Engineer: The target is a 4-fold beta flower domain-containing protein from Staphylococcus: MNFYDRNGNATAYTEDNTHVYLFNGKAVVYFQCNKVYGFNGSHLGWFENGCIRDLKGKCVMFSSKASGGPIKPIKNKAPGKNIKEDMPIKKNRKQVKIKNIYHIAWSRLSGIDFLLQGV

The starting antibody Fv, numbered sequentially along each chain, is: VH: EVQLVESGAEVKKPGSSVKVSCKASGGSFSSAQFSWVRQAPGQGLEWMGRIQVKAGTTRYAQKFQGRVTITADESTSTAYMELSSLRSEDTAVYYCAREDFVTPVDRMAYWGQGTTVTVSS VL: QSALTQPASVSGSLGQSVTISCTGTSSDYNPQIPVSWYQQHPGKAPNLMIYDNKRAPGVSNRFSGSKSGNTASLTISGLQAEDEADYYCSSVLKTDVEVFGGGTKLTVL

Predicted starting complex, target first:
């Protein structure tokens, strides 16, 4: 499952519906239920209805299964997947943030800028 | 309360560089993003670039790409903007602006007082 | 030229309403990214007034934001003398850089 940014570019992917990788092979976030966590333990957002949303309820990235939210662009061809690097150790999860109402706008964060909050 | 205090006014010659500082107090510095916005006399606001402090990632407006460097120092809670190869048209007031990703207000809600940079031959 | 187009000036009388437009005119503009509005008095730093059609903390309810298609609007009702200032819209482009509109000078008559 590929995750596309608001310009239709494939930014990341998951193969186990849990761990999310950049196409260079780096693991960047993981899901716990519908919560998106960085490996640094930060709660970054929510994964629901095929969309990754930021803490303000705005869509950051979408999959082919996405429903609701902003109008999605045409999906560009995804790059090739490099060999996965070793997964980082998951630090203790920090407190879950308050879930905001689902917003129909795009986040102001790019997909990569969102993912890098987890480092 | 969040406050941003910028360094003092500077007079520079063409071809030199300037580095403006922005000392932040209040809130969490590491969770912040800092933008630099300039305004030439009688002109509009011009976004130059930003830094996301925790990740260390930067974005620059294409006009300034290659001339601007934005940095942050967590130990002093200070953001910096350095502009090189100065020209007379770089004469402006330079503002720092801050936002936090963890608050409902996600735009440039907090501004420094501005730093006047004058480039004269 | 900016990717966000504003009128150079607008005017209104005390107690009236005025609307300032901000139109995305570039292929890099994404109308589904929220527009923000800033007020700037002479010699002062800008103040955030509106983000995502919501008032920033402490902003009078005389200020409201709206959006239709590629055009965002700032409406100021019950004009007061202190509303005389420059107003800028801002958004994020597809290239992930931020942009300001050219600014609008509001004159209160």
């Amino acid at each position: 499952m590929n995750f596309y940014d608001r310009n239709g570019n494939a930014t990341a992917y998951t193969e186990d519906n849990t761990h999310v990788y950049l196409f260079n092979g780096k693991a960047v976030v993981y899901f716990q239920c519908n919560k998106v966590y960085g490996f640094n333990g930060s709660h970054l957002g929510w994964f629901e209805n095929g969309c990754i949303r930021d803490l303000k309820g705005k869509c950051v990235m979408f999959s082919s299964k996405a429903s609701g939210g902003p109008i999605k662009p045409i999906k560009n061809k995804a790059p090739g997947k490099n060999i996965k690097e070793d997964m980082p150790i998951k630090k203790n999860r920090k407190q879950v943030k308050i879930k905001n109402i689902y917003h129909i706008a795009w986040s102001r964060l790019s997909g990569i800028d969102f993912l890098l909050q987890g480092v | 309360e969040v406050q941003l205090v910028e360094s003092g006014a500077e007079v520079k010659k063409p071809g030199s560089s300037v580095k403006v500082s922005c000392k932040a107090s209040g809130g969490s510095f590491s969770s912040a993003q800092f933008s630099w916005v300039r305004q030439a006399p009688g002109q509009g606001l011009e976004w130059m670039g930003r830094i996301q402090v925790k990740a260390g990632t930067t974005r620059y407006a294409q006009k300034f790409q290659g001339r601007v460097t934005i940095t942050a120092d967590e130990s002093t809670s200070t953001a910096y903007m350095e502009l090189s190869s100065l020209r007379s048209e770089d004469t402006a007031v330079y503002y720092c602006a801050r936002e936090d990703f963890v608050t409902p207000v996600d735009r440039m809600a907090y501004w420094g007082q501005g730093t006047t940079v004058t480039v004269s031959s | 030229q900016s990717a966000l187009t504003q009128p150079a000036s607008v005017s209104g009388s005390l107690g009236q309403s005025v609307t300032i437009s901000c139109t995305g005119t570039s292929s890099d503009y994404n109308p589904q990214i929220p527009v923000s509005w800033y007020q700037q008095h002479p010699g002062k730093a800008p103040n955030l007034m509106i983000y995502d059609n919501k008032r920033a903390p402490g902003v009078s309810n005389r200020f409201s934001g709206s959006k239709s298609g590629n055009t965002a609007s700032l409406t100021i009702s019950g004009l007061q003398a202190e509303d005389e200032a420059d107003y800028y819209c801002s958004s994020v482009l597809k290239t992930d850089v931020e942009v300001f509109g050219g600014g609008t000078k509001l004159t209160v008559l």

Analyst: Every structure and binding outcome here is predicted rather than measured.

Engineer: The first mutant has heavy Phe101 to Leu and heavy Val102 to Asp, in CDR-H3. Phe101 rests on target Leu109, and Val102 grazes target Lys97. How does recognition change?

Analyst: Predicted recognition improves, making this the current lead. Leu101 keeps the Leu109 contact, Asp102 forms a salt bridge with Lys97, and heavy Lys54 no longer sits near the like-charged target Lys94. The new charge pair probably helps, though neither mutation is tested alone.

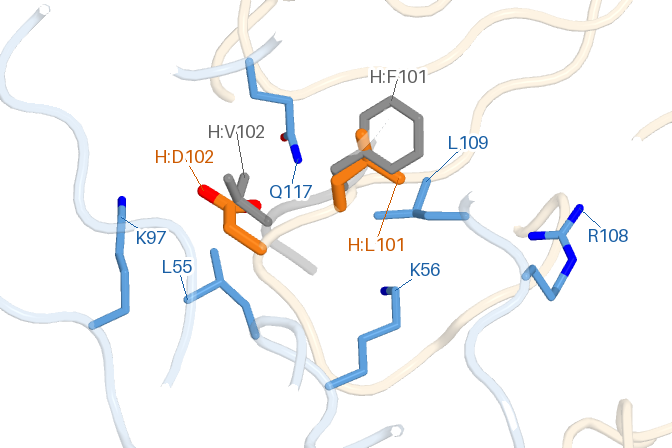
Heavy Phe101 to Leu and Val102 to Asp (old side chains gray, new orange), with target residues including Lys97 and Leu109 in blue. In every panel, a dashed line is a polar contact in that particular model; the discussion ignores those that don't recur across predictions.

Engineer: Heavy Asp102 to Tyr comes with light Gln32 to His. Asp102 pairs with target Lys97, while Gln32, in CDR-L1, lies against target Pro70, Ile71 and Trp106 and hydrogen-bonds to the backbone of the latter two. Is this an improvement on the current lead?

Analyst: No, a large predicted step backward. No reliable binding arrangement emerges. Losing either the salt bridge or glutamine's fit could be responsible.

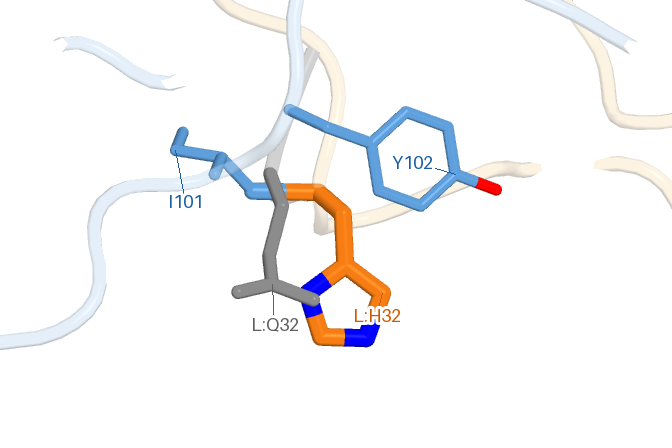
Light Gln32 to His near target Ile101 and Tyr102, with the earlier binder overlaid.

Engineer: Heavy Asp106, in CDR-H3, touches target Lys56, pairs with Lys58 and has a backbone hydrogen bond to Arg108. Light Pro34, in CDR-L1, touches target Ala105. Do heavy Asp106 to Tyr and light Pro34 to Trp make a weaker binder?

Analyst: Yes, far weaker in the prediction, with no dependable placement on the target. The lost negative charge or the two bulky rings may be to blame.

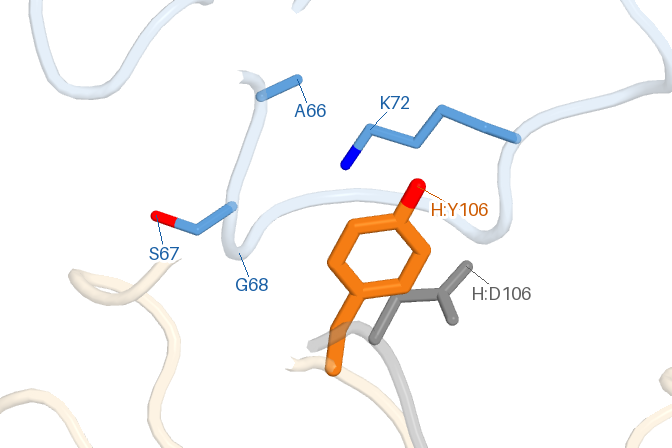
Heavy Asp106 to Tyr near target Ser67, Gly68 and Lys72, with the earlier binder overlaid.

Engineer: Characterise heavy Lys54 to His with heavy Glu99 to Tyr. Lys54, in CDR-H2, leans on target Gln117, and Glu99, in CDR-H3, forms salt bridges with target Lys56 and Arg108.

Analyst: Severely impaired binding is predicted, and the new contacts are too uncertain to describe. Removing an acid from two basic partners is a plausible cause, but His54 may contribute.

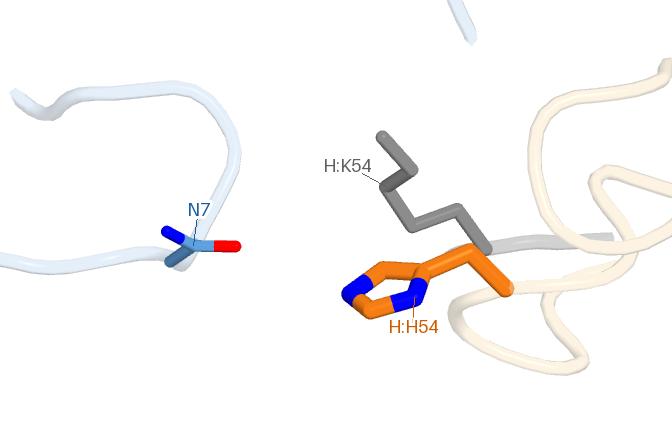
Heavy Lys54 to His near target Asn7, with the earlier binder overlaid.

Engineer: What does heavy Asp106 to Trp do alone, replacing the acid that meets target Lys56, Lys58 and Arg108?

Analyst: It greatly weakens predicted binding, leaving no trustworthy pose. This one mutation is enough, which suggests that the basic patch needs a compact acid and accommodates a large ring poorly.

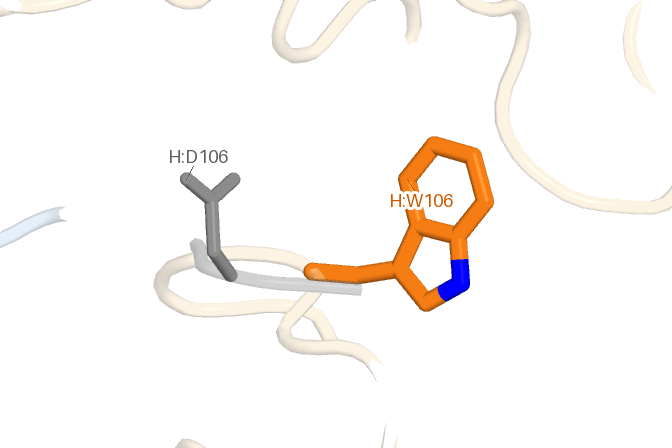
Heavy Asp106 to Trp, with the earlier binder overlaid and no target residue close enough to draw.

Engineer: Heavy Gln52, in CDR-H2, only brushes target Leu109, Asp113 and Gln117. How does heavy Gln52 to Val alter recognition?

Analyst: Modelled recognition improves greatly, and this becomes the current lead. Val52 settles against Gln117 on a target helix, although light Asp52 stops packing against target His103. A short, nonpolar branch probably fits here better than a flexible amide with no firm partner.

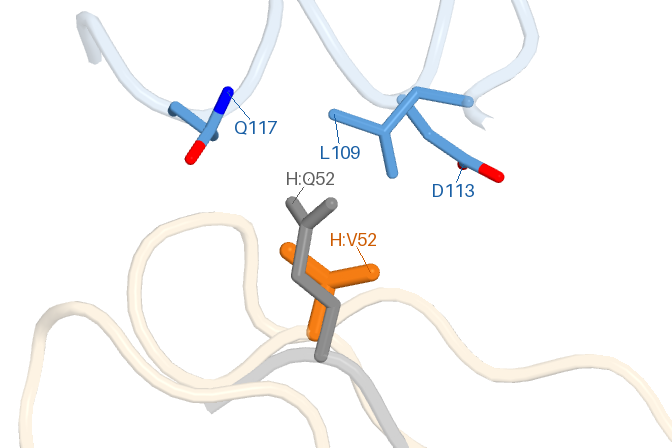
Heavy Gln52 to Val beside target Leu109, Asp113 and Gln117.

Engineer: Heavy Ser31, in CDR-H1, has no consistent contact with the target. Is heavy Ser31 to Asn an improvement?

Analyst: No, it is predicted to be roughly equal and is not kept. Asn31 just skims target Lys97, apparently too lightly to matter.

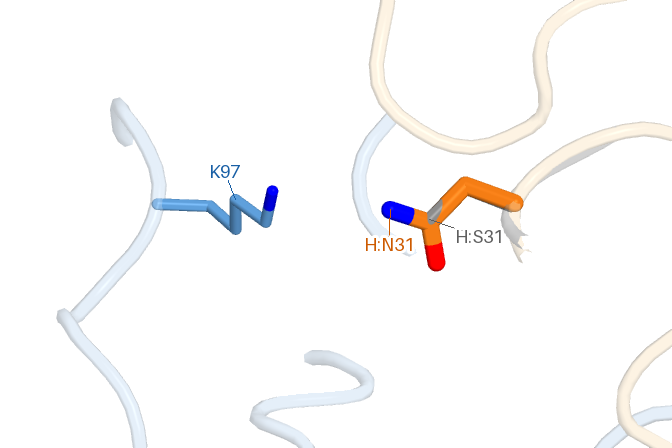
Heavy Ser31 to Asn beside target Lys97.

Engineer: Heavy Ala55, in CDR-H2, sits against target Leu116 and Gln117. Heavy Val105, in CDR-H3, hydrogen-bonds through its backbone to target Lys56. Do heavy Ala55 to Val and Val105 to Gln weaken binding?

Analyst: Yes, predicted binding is weaker. Both positions keep their contacts, and light Asp52 gains packing against target Lys58. However, heavy Lys54 loses a hydrogen bond to target Ser42, and heavy Arg59 and Glu99 lose salt bridges to target Asp113 and Lys56, respectively. Either larger side chain may nudge the loops out of position.

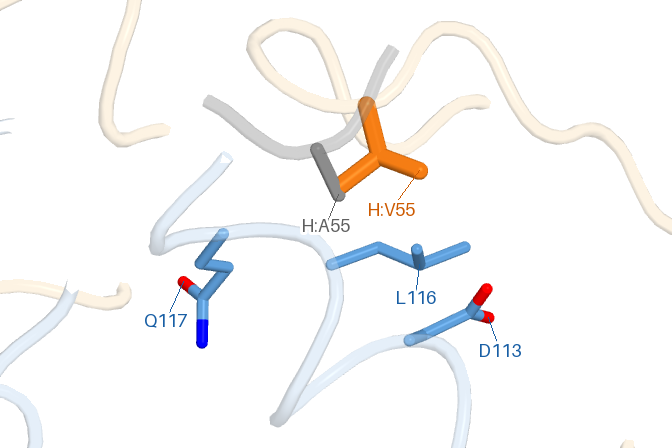
Heavy Ala55 to Val beside target Asp113, Leu116 and Gln117.

Engineer: Characterise heavy Ala55 to Ser with light Asn30 to Gly. Ala55 contacts target Leu116 and Gln117, while Asn30, in CDR-L1, grazes target Arg6 and Trp106.

Analyst: Computed binding is badly impaired. Gly30 makes no lasting contact. Ser55 hydrogen-bonds to target Asp113, but heavy Arg50 and Arg59 both lose their salt bridges to it, despite new contacts elsewhere. The hydroxyl may disturb that network, or glycine may loosen its own loop.

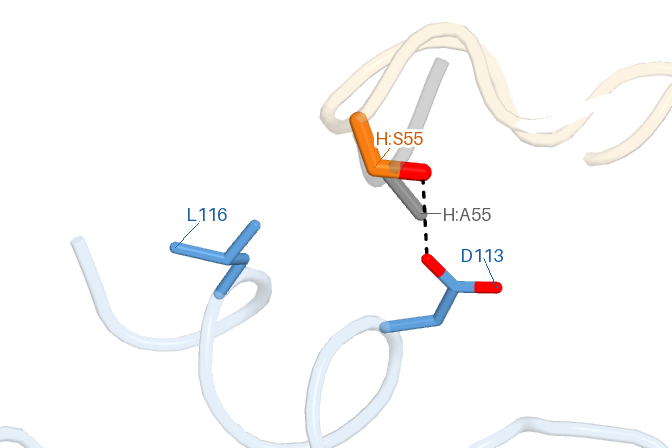
Heavy Ala55 to Ser near target Asp113 and Leu116, with the earlier binder overlaid.

Engineer: Heavy Arg50, in CDR-H2, pairs with target Asp113, and heavy Glu99 with target Lys56. What do heavy Arg50 to Phe and Glu99 to Arg do to binding?

Analyst: They sharply weaken predicted binding, and the antibody docks differently. Phe50 lies on target Ile104, while Arg99 hydrogen-bonds to the backbone of target Gly69, close to the positive Lys72. Removing one charge and reversing another probably spoils the match to the original site.

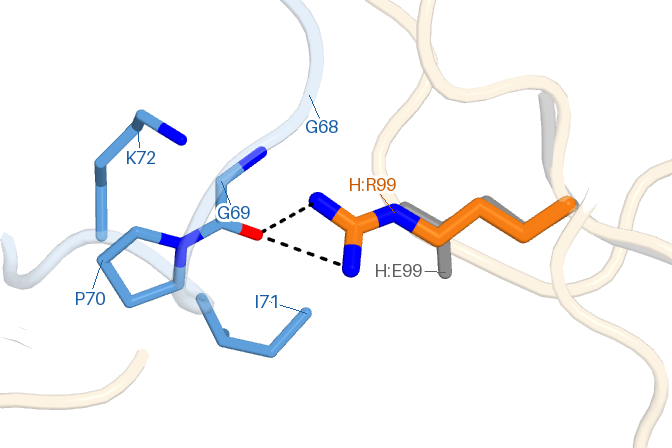
Heavy Glu99 to Arg near target Gly69, Pro70 and Lys72, with the earlier binder overlaid.

Engineer: Heavy Lys54 hydrogen-bonds to target Ser42 and touches Gln117, and heavy Leu101 rests on target Leu109. How do heavy Lys54 to Tyr and Leu101 to Thr alter recognition?

Analyst: Predicted recognition worsens greatly. Tyr54 lies along target Asp113, Leu116 and Gln117, bonding to the Asp113 backbone, but Thr101 makes only glancing contacts. Heavy Arg59 and Glu99 also lose their bridges to target Asp113 and Lys56. Threonine may be too small and polar to cover Leu109, or the ring may displace its neighbours.

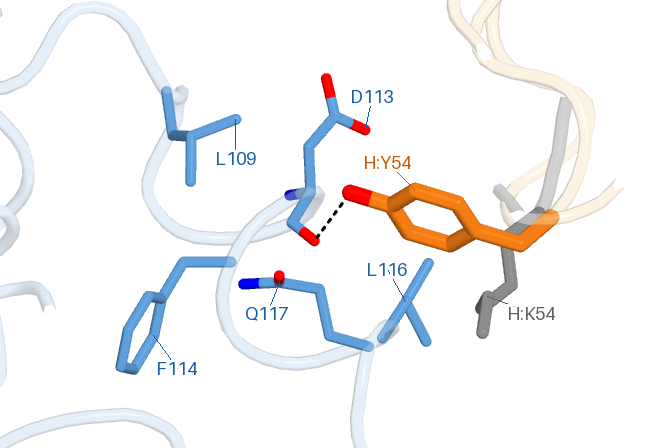
Heavy Lys54 to Tyr near target Asp113, Leu116 and Gln117, with the earlier binder overlaid.

Engineer: Heavy Arg107, in CDR-H3, lies against the like-charged target Arg108, and light Pro34 touches target Lys58 and Ala105. Is heavy Arg107 to Gly with light Pro34 to Met an improvement?

Analyst: Yes, a predicted improvement, and it becomes the current lead. Gly107 scarcely reaches Arg108, and Met34 spans target His103 and Ala105. Heavy Pro104 gains packing with target Asn100 and light Asp52 with His103, while light Gln32 loses its packing with target Trp106. Reduced repulsion and methionine's reach could each help.

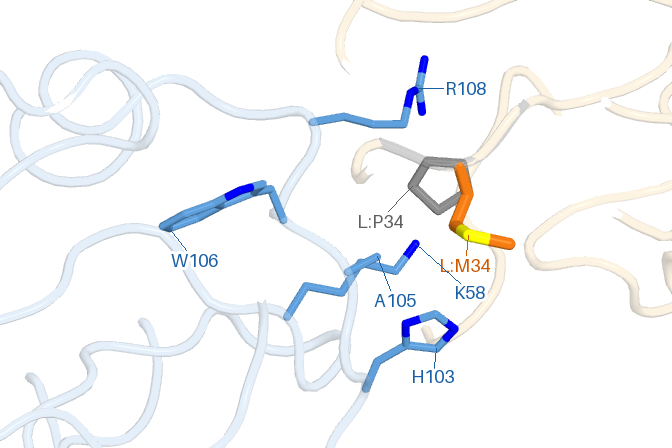
Light Pro34 to Met beside target Lys58, His103 and Ala105.

Engineer: Light Met34 contacts target His103 and Ala105. Light Asp52, in CDR-L2, pairs with target Lys58 and touches His103. Do light Met34 to His and Asp52 to Gln weaken binding?

Analyst: No, expected binding is about unchanged, and the current lead stays. His34 keeps only the Ala105 contact, while Gln52 touches and hydrogen-bonds to His103. That bond may offset the lost salt bridge.

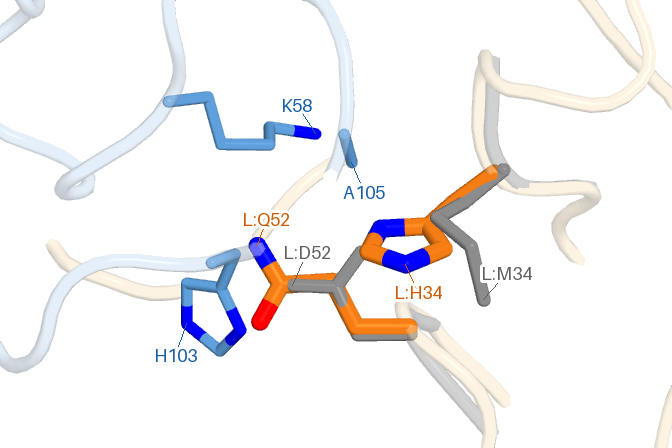
Light Met34 to His and Asp52 to Gln beside target Lys58, His103 and Ala105.

Engineer: Characterise heavy Asp102 to Val with heavy Asp106 to Lys. Asp102 pairs with target Lys97, and Asp106 now bridges target Lys58 and Arg108 while touching Lys56.

Analyst: Predicted binding is greatly impaired, with no credible docking position. The starting design tolerates Val102, so placing lysine among positive charges is the likelier cause.

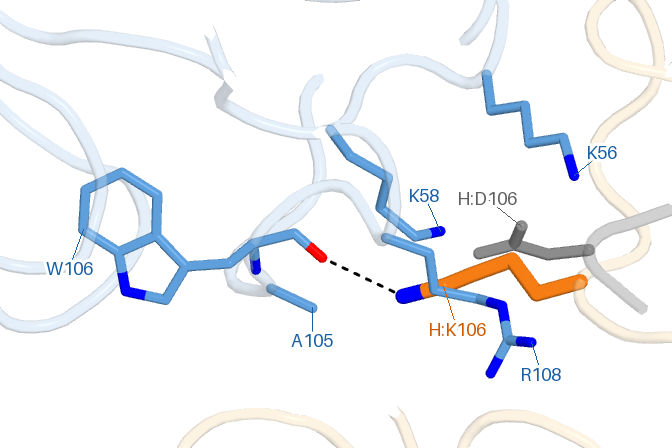
Heavy Asp106 to Lys with target Lys56, Lys58 and Arg108.

Engineer: Heavy Asp100 and Val105, in CDR-H3, both make backbone hydrogen bonds to target Lys56. What do heavy Asp100 to Gly and Val105 to Ala do?

Analyst: Nothing notable; predicted binding holds steady, and neither is kept. Both bonds persist, presumably because they do not need those side chains. Heavy Asp106 gains a salt bridge to Lys56, while heavy Thr103 loses its bond to that lysine and heavy Pro104 leaves target Asn100.

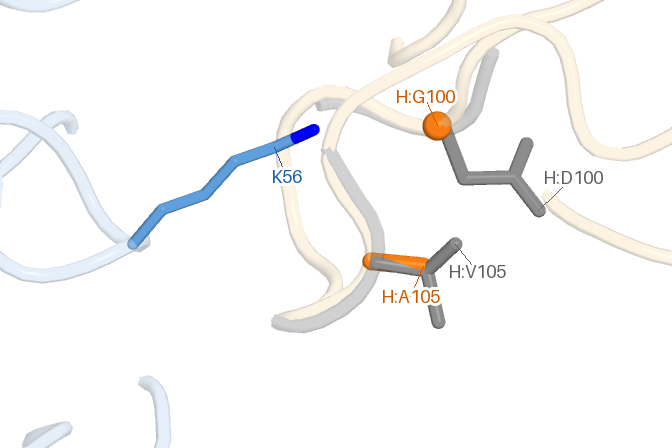
Heavy Asp100 to Gly and Val105 to Ala beside target Lys56.

Engineer: Which design ranks highest overall?

Analyst: The one carrying heavy Gln52 to Val, Phe101 to Leu, Val102 to Asp and Arg107 to Gly, plus light Pro34 to Met. It ranks far above the start, with a confidently predicted interface: VH: EVQLVESGAEVKKPGSSVKVSCKASGGSFSSAQFSWVRQAPGQGLEWMGRIVVKAGTTRYAQKFQGRVTITADESTSTAYMELSSLRSEDTAVYYCAREDLDTPVDGMAYWGQGTTVTVSS VL: QSALTQPASVSGSLGQSVTISCTGTSSDYNPQIMVSWYQQHPGKAPNLMIYDNKRAPGVSNRFSGSKSGNTASLTISGLQAEDEADYYCSSVLKTDVEVFGGGTKLTVL

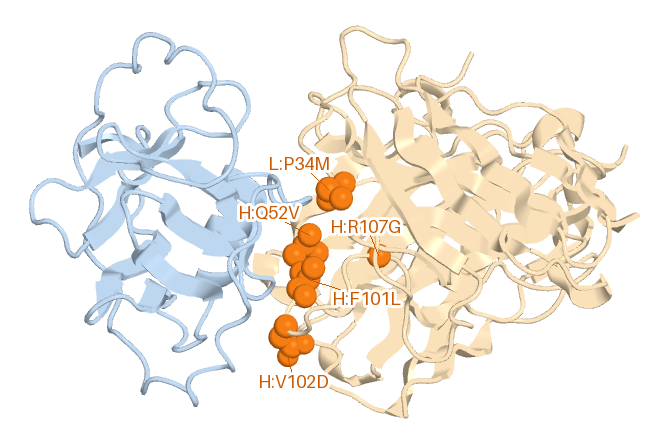
The final complex, with the target pale blue, the binder pale orange and side chains that differ from the start as orange spheres.

Engineer: What does this target want from a binder?

Analyst: The predictions favor acids at heavy 99, 102 and 106, facing target Lys56, Lys58, Lys97 and Arg108. Around the target helix, they favor heavy Arg50 and Arg59 against Asp113, with compact nonpolar residues at heavy 52 and 55. Heavy Leu101 covers target Leu109, and light Gln32 holds the target backbone. Light Asp96 and Glu98 pair with target Arg6 and Arg108, though neither is varied.

Among these, only heavy Val52 and Asp106 are supported by single mutations. Heavy 31, 100 and 105 and light 34 and 52 appear to allow some variation. The predictions argue against aromatic or positive replacements for the three heavy-chain acids, changes that disturb the Asp113 salt bridges, and probably a positive charge at heavy 107.